# Side-chain replacements in an antibody Fv modelled against a helix-turn-helix protein

A surface that mixes charged, polar and greasy side chains poses a chemical problem: a binder must cover the nonpolar parts while compensating polar groups for the water they lose. Such a surface, formed by helices and a loop, was the site examined here on a helix-turn-helix domain-containing protein from Nitrososphaerota.

Target sequence, possibly one domain of the protein: MGMLLPSEVESKALLPALRAVIVNLLVKKYELPQRRVAEALGITQPAVSNYLRMVRGKMRFLSENNVVQEVAEEIAKAIVEGEKEERIRGMLQAALVRLRRERVLCIAHKTLEPVLDVDSCHICD

Starting antibody Fv: VH: QVQLQQPGTELVKPGASVKLSCKASGYTDDSIVYHWVKQRPGQGLEWIGHILPLPDIVNYNEKFKRMATLTVDKSSSTAYMQLSSLTSEDSAVYYCARFELLFFIYNDYWGQGTSVTVSS VL: EIQMTQTTSSLSASLGDRVTISCRASQDVGHDLNWYQQKPDGTVKLLIYYTDRLQSGVPSRFSGSGSGTDYSLTISNLEQEDIATYFCQQSVGPPRTFGGGTKLEIK

The predicted pose of the binder on its target:
């Protein structure tokens, strides 16, 4: 049970945390209506509400990470400025690459598997 | 420290227009939303709308969208609200406010308000 | 739009009292419920954000609680400087809406 692959950690924790921070910025900092946020991210309005709750819950440690905040700000600002969906998708992919390089994926892994020794684990490098 | 400066009073005749200013000073983030709030004497606070200066996204309370126009002059860090076709019901204090989000902490900054009096 | 109701328009209380001000939303606002204080001179400031988080510089005798549609602001050990009108506000999204306010007076 404690043998999550990097891709599983990414999909179960890291990407949801990044999206939750992006949604939180769009709704709370830029004050876009939730329908506009859902359209911009290609998700449903219930998913927007869900992400807003997640940023305060289990995803809090990831959401408060400085690198996560930085990349989320760049993406949120690009969305507000009307960048094309194709470019936004590319920025999301680049953000995940950077977050893995900065070992944020290892932090997310520890959140899902608390007994993991992140200092000795290099699976996510 | 952010400060919002508003003129203290405006006297206007019924049917006229007025343009209220809100000058921000101190260090600021370029992506800061300005809010406008109305308060009639002895009444509660009423949200008029907000403006995000870049790229000029504006949202209005439906009640005010036919009479209020929000703009920002980025070079002078001054937000404006123009109110048109004024009646005595528009006599009120008008506040500008900024709410800043930093790492999930809200900070609020309010101007002292402009008292608008509409009288014959 | 989301309506915010404060059924008590004014309260009188004595110094040292515990006071509770209620606020009801027309629909679930989650944690996006804020409390503002307006002093008699017109000065407005945020007291509580996210339902129960105390703004920096606000005395710990202020606290917030609630969920769903029912929210409360509590002031323990009431002091003279707490004479003000208190407004709840939802910040789920535009338009932001305020309750009608509760004016607090000292007997």

All structures and changes in binding described here were computed, and none was measured. Binder residues are labelled VH or VL and numbered sequentially along each chain, not by an antibody convention. Each trial was made on, and compared with, the baseline, meaning the best design up to that point. The starting Fv had no reliable bound pose.

## 1. VH L52R

The replacement VH L52R, in CDR-H2, ranked worse than the starting design and was dropped. Neither the leucine nor the longer, positively charged arginine gave a trustworthy pose, so no contact could account for the difference.

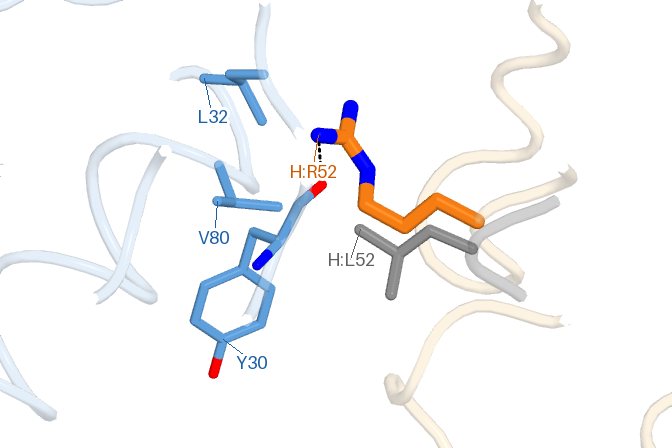
VH L52R is shown with target Y30, L32 and V80, with the old side chain gray, the new one orange and target residues blue, as in all close-ups. Only one of the repeated predictions is pictured each time, with dashes for its possible hydrogen bonds; the text follows the consensus of the predictions, so the two can differ.

## 2. VH D29Y

VH D29Y, in CDR-H1, underperformed in silico and was not kept. It exchanged a small acid for a neutral aromatic ring, but the placement of the Fv remained uncertain and the result had no structural explanation.

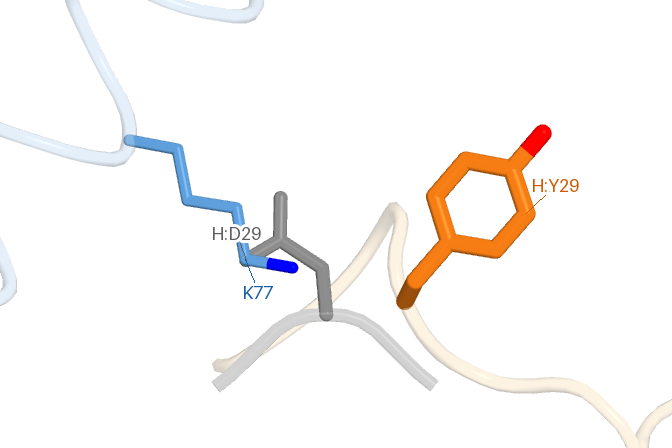
VH D29Y is shown with target K77, with the old binder laid onto the new pose.

## 3. VL P94Y

With VL P94Y, in CDR-L3, the modelled interaction got stronger, and this design became the baseline. A credible pose now emerged, in which the tyrosine hydrogen-bonded to the backbone of target E31. Proline has no hydrogen-bond donor, so the long reach and hydroxyl of tyrosine may have helped locate the Fv on the target loop.

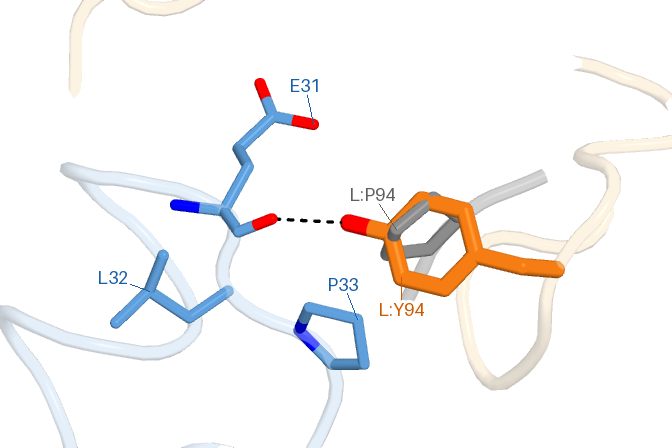
VL P94Y is shown with target E31, L32 and P33.

## 4. VL R96A

VL R96A, also in CDR-L3, was predicted to weaken binding greatly and was rejected. The arginine had formed a salt bridge with target E31, whereas the alanine variant could not be placed reliably. A methyl group offers a carboxylate neither charge nor hydrogen bonds, which suggested that this ion pair anchored the complex.

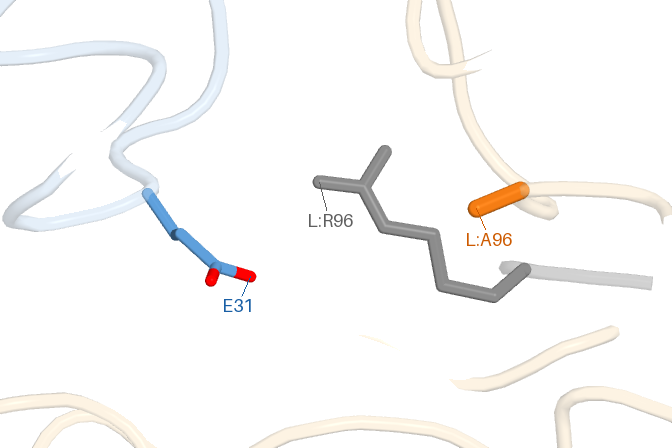
VL R96A is shown with target E31.

## 5. VH L101W

The CDR-H3 replacement VH L101W ranked better and was carried forward. Leucine had rested against target K28, and tryptophan covered K29 as well. Lysines have long hydrocarbon stems beneath their charged tips, and the broad ring probably buried more of them. Elsewhere, VH I57 came to lie against target L32, while VH L52 left target V80.

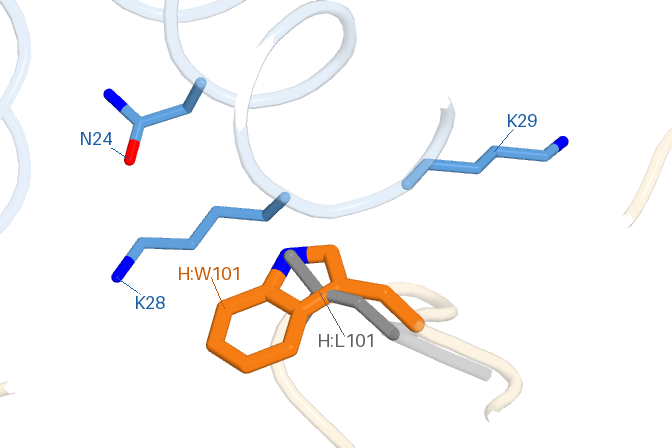
VH L101W is shown with target N24, K28 and K29.

## 6. VH F103R

VH F103R, in CDR-H3, was computed to be favorable and joined the baseline. Arginine preserved the packing that phenylalanine had made on target Q69 and added a hydrogen bond to target N66. A flexible stem ending in hydrogen-bond donors appeared to suit these amide side chains better than a nonpolar ring did. The contact between VH I57 and target L32 lapsed.

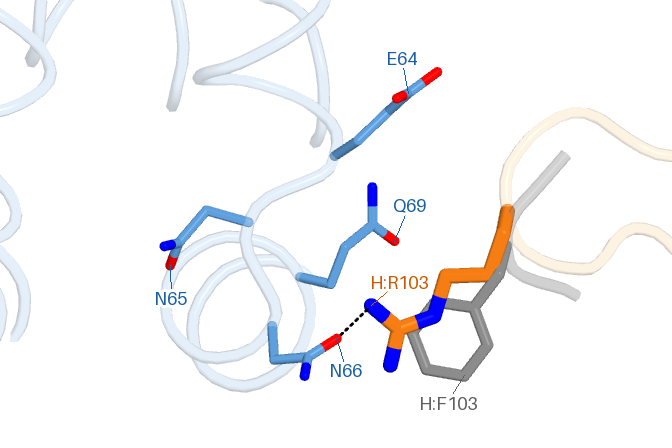
VH F103R is shown with target E64, N65, N66 and Q69.

## 7. VH L52H

VH L52H ranked far worse, and the baseline stood. Leucine had been lying against target Y30, but histidine touched target V80 instead, and VH F104 lost its packing on target N24 and V55. The flat, polar ring may have fitted poorly beside Y30 and disturbed the seating of CDR-H3 as well.

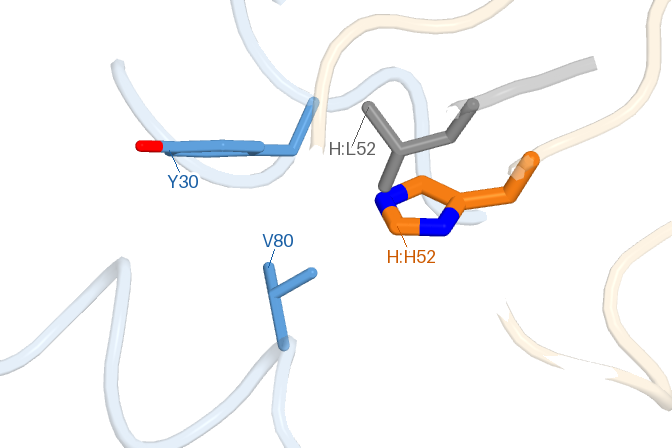
VH L52H is shown with target Y30 and V80.

## 8. VH L52F

The modelled interaction became much weaker with VH L52F, which was discarded. Where leucine had packed against target Y30, phenylalanine left the complex without a dependable pose. Both residues are hydrophobic, so size or shape was the likelier difficulty.

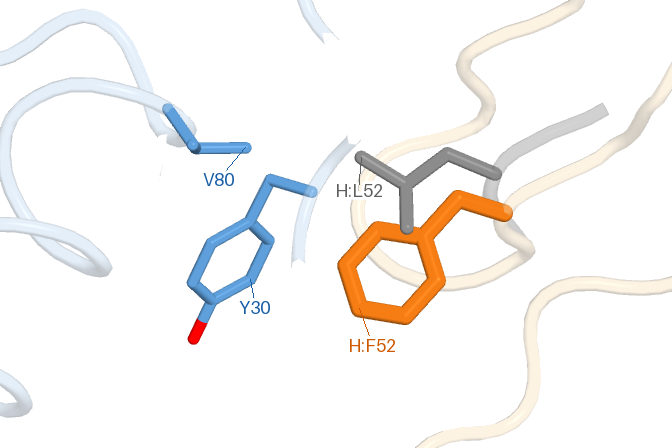
VH L52F is shown with target Y30 and V80.

## 9. VH H35Y

VH H35Y, in CDR-H1, was computed to be strongly unfavorable and was not adopted. Histidine had hydrogen-bonded to target E31, and with tyrosine no convincing pose remained. Tyrosine can also donate a hydrogen bond, but its hydroxyl lies farther from the backbone and may have overshot or crowded the glutamate.

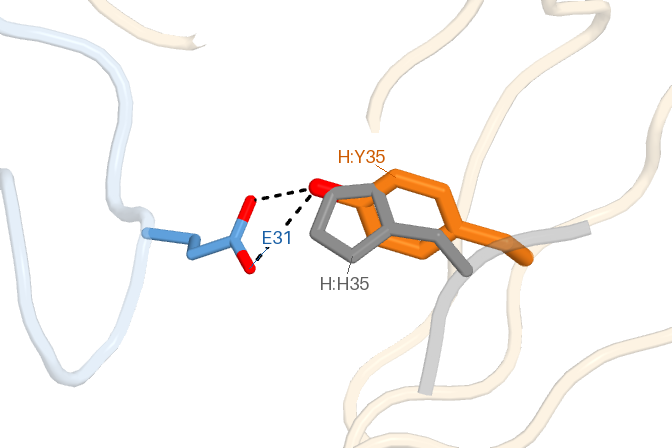
VH H35Y is shown with target E31.

## 10. VH H50N

VH H50N, in CDR-H2, left the ranking essentially unchanged, so histidine was retained. Its packing against target E31 gave way to a hydrogen bond from asparagine to the same residue. VH V33 gained contact with target Y30, while VH D29 lost a salt bridge to target K29. These gains and losses may have cancelled.

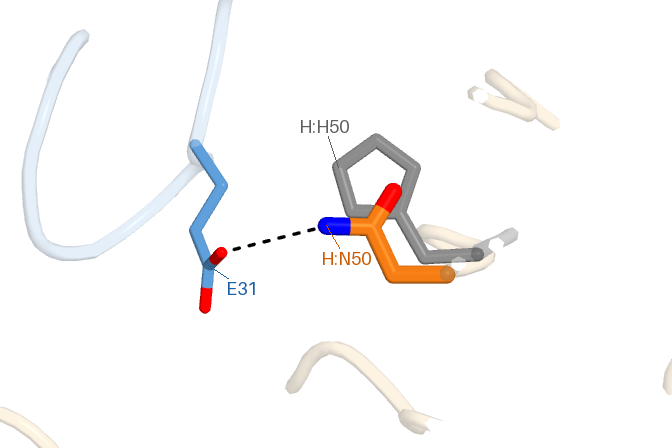
VH H50N is shown with target E31.

## 11. VL V92R

The CDR-L3 replacement VL V92R underperformed the baseline in silico and was set aside. Valine had only grazed target Q34, and arginine merely brushed Q34 and S49. VH R103 gained packing on target N66, so the contacts did not explain the decline, although the added charge had found no acidic partner.

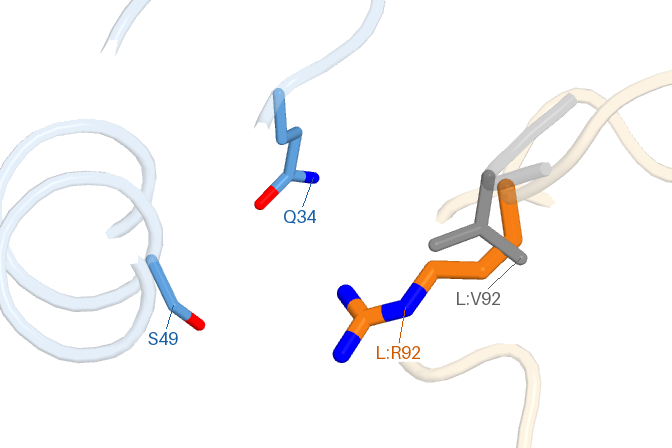
VL V92R is shown with target Q34 and S49.

## 12. VL Y94H

VL Y94H was predicted to weaken binding, and tyrosine stayed. It had been hydrogen-bonding to the backbone of target E31 and resting on target P33, whereas histidine made no persistent contact. A new hydrogen bond from VH H50 to the E31 backbone and a salt bridge between VL D52 and target R56 did not compensate. Like the original proline, histidine probably lacked the necessary reach.

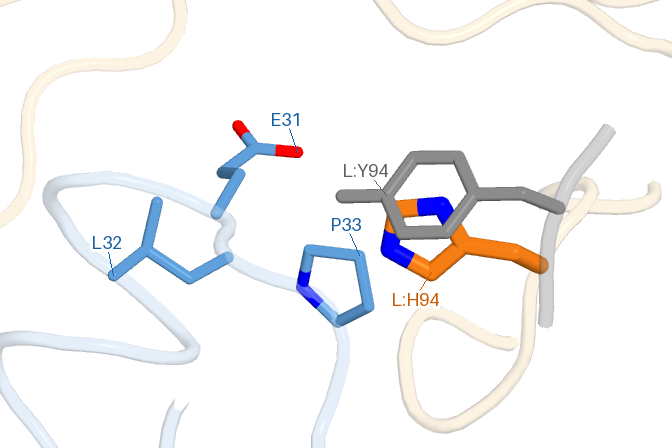
VL Y94H is shown with target E31, L32 and P33.

## 13. VH W101Y

VH W101Y outperformed the baseline in silico and took its place. Tyrosine kept the contacts of tryptophan with target K28 and K29, extended them to L25, and hydrogen-bonded to N24. It seemed to combine an aromatic face for the lysine stems with a polar tip that leucine and tryptophan lacked.

The surrounding interface also shifted and may have contributed. VH I57 regained target L32, VH R103 packed on target N66, and VH Y106 hydrogen-bonded to the backbone of target K28. Meanwhile, VH F104 parted from target N24 and S63, and VL Y50 from target R56.

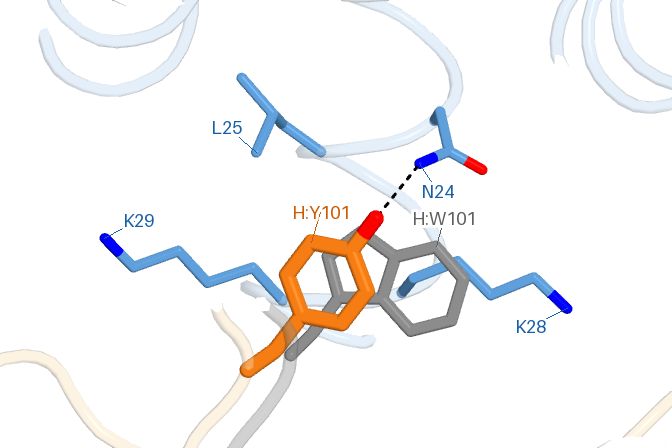
VH W101Y is shown with target N24, L25, K28 and K29.

## 14. VH R103F

The reversion VH R103F ranked worse, so arginine remained. Phenylalanine still lay against target Q69 but lost both the hydrogen bond and the packing with target N66. At target R56, VL Y50 took over from VL H31. Together with trial 6, this supported the inference that the value of arginine lay in engaging N66.

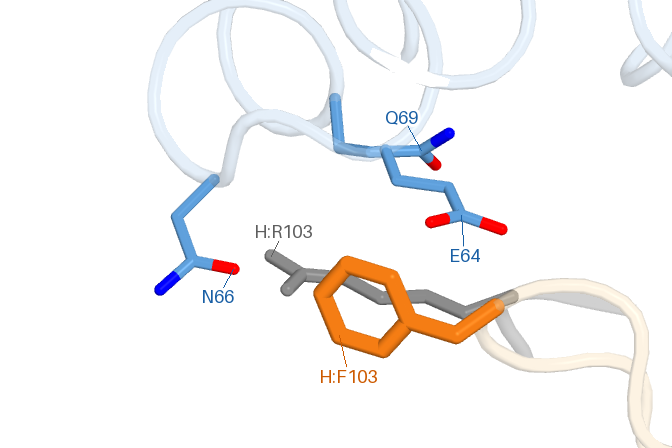
VH R103F is shown with target E64, N66 and Q69.

## 15. VH I57S

With VH I57S, in CDR-H2, the modelled interaction weakened, and the replacement was dropped. Isoleucine had packed against target L32, while serine made only glancing contact with target R36. The small polar side chain presumably left the leucine without hydrophobic cover.

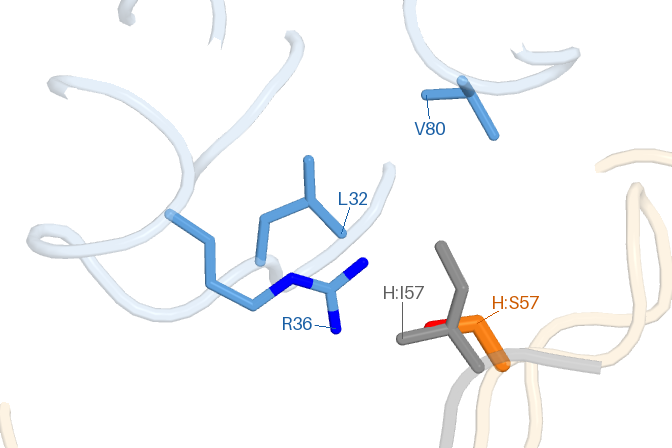
VH I57S is shown with target L32, R36 and V80.

## 16. VH L52I

VH L52I was computed to be unfavorable and was not kept. The packing of leucine on target Y30 dissolved into faint contacts with target Y30, E31, L32 and V80. Isoleucine has the same volume but branches closer to the backbone. Along with the arginine, histidine and phenylalanine variants, this pointed to a preference for the particular shape of leucine.

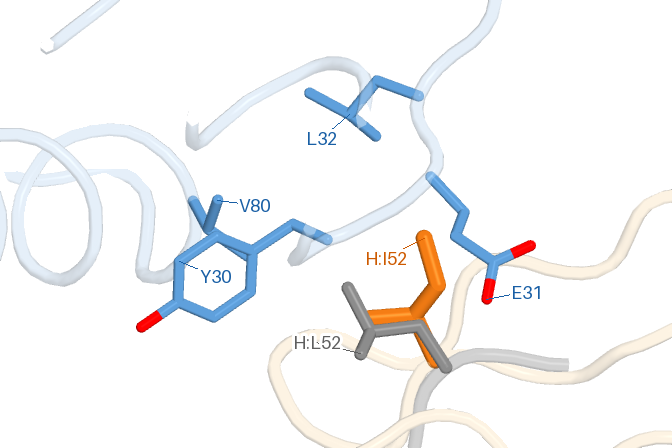
VH L52I is shown with target Y30, E31, L32 and V80.

## 17. VH F104L

VH F104L, in CDR-H3, ranked worse and left the baseline in place. Both side chains packed on target V55, so the local contact did not explain the result. However, VH R103 lost its packing on target N66, and at target R56, VL Y50 replaced VL H31 while the like-charged VL R53 drew close. The smaller side chain may have let the Fv settle less favorably.

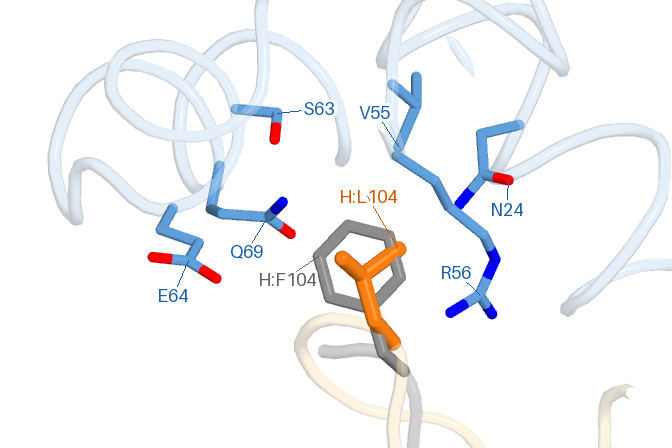
VH F104L is shown with target N24, V55, R56, S63, E64 and Q69.

## What the target wants from a binder

The best design overall came from trial 13 and differed from the start by VL P94Y, VH L101Y and VH F103R. It ranked far better than the starting Fv, although its predicted interface was only moderately confident.

Final design: VH: QVQLQQPGTELVKPGASVKLSCKASGYTDDSIVYHWVKQRPGQGLEWIGHILPLPDIVNYNEKFKRMATLTVDKSSSTAYMQLSSLTSEDSAVYYCARFEYLRFIYNDYWGQGTSVTVSS VL: EIQMTQTTSSLSASLGDRVTISCRASQDVGHDLNWYQQKPDGTVKLLIYYTDRLQSGVPSRFSGSGSGTDYSLTISNLEQEDIATYFCQQSVGYPRTFGGGTKLEIK

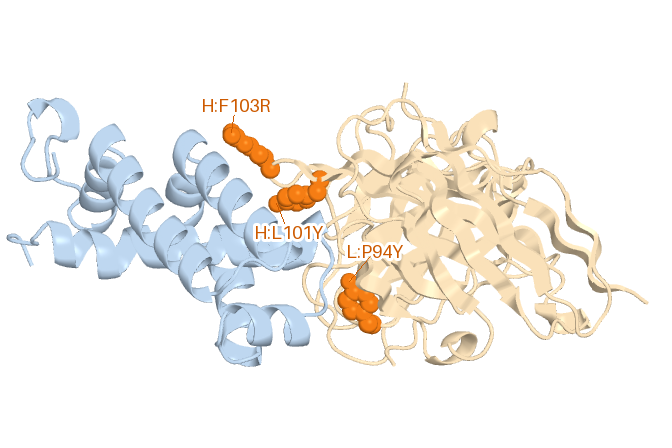
The final complex is shown with the target pale blue, the binder pale orange and the side chains that differ from the start as orange spheres.

The predictions favored a close-fitting polar network around target E31: a positive charge at VL 96, a compact hydrogen-bond donor at VH 35, and tyrosine at VL 94 to reach the backbone and cover target P33. VH 50 accepted either histidine or asparagine. Beside this network, they favored aliphatic packing, with leucine at VH 52 on target Y30 and isoleucine at VH 57 on target L32.

In CDR-H3, the preferred residues were tyrosine at VH 101 for target N24, L25, K28 and K29, arginine at VH 103 for target N66 and Q69, and phenylalanine at VH 104 over target V55. Other modelled contacts, including a salt bridge from VL D32 to target K28, went untested.

The largest predicted penalties came from removing the arginine at VL 96, placing tyrosine at VH 35, or putting histidine or phenylalanine at VH 52. The predictions also argued against smaller side chains at VL 94, VH 57 and VH 104, and against an unpaired arginine at VL 92.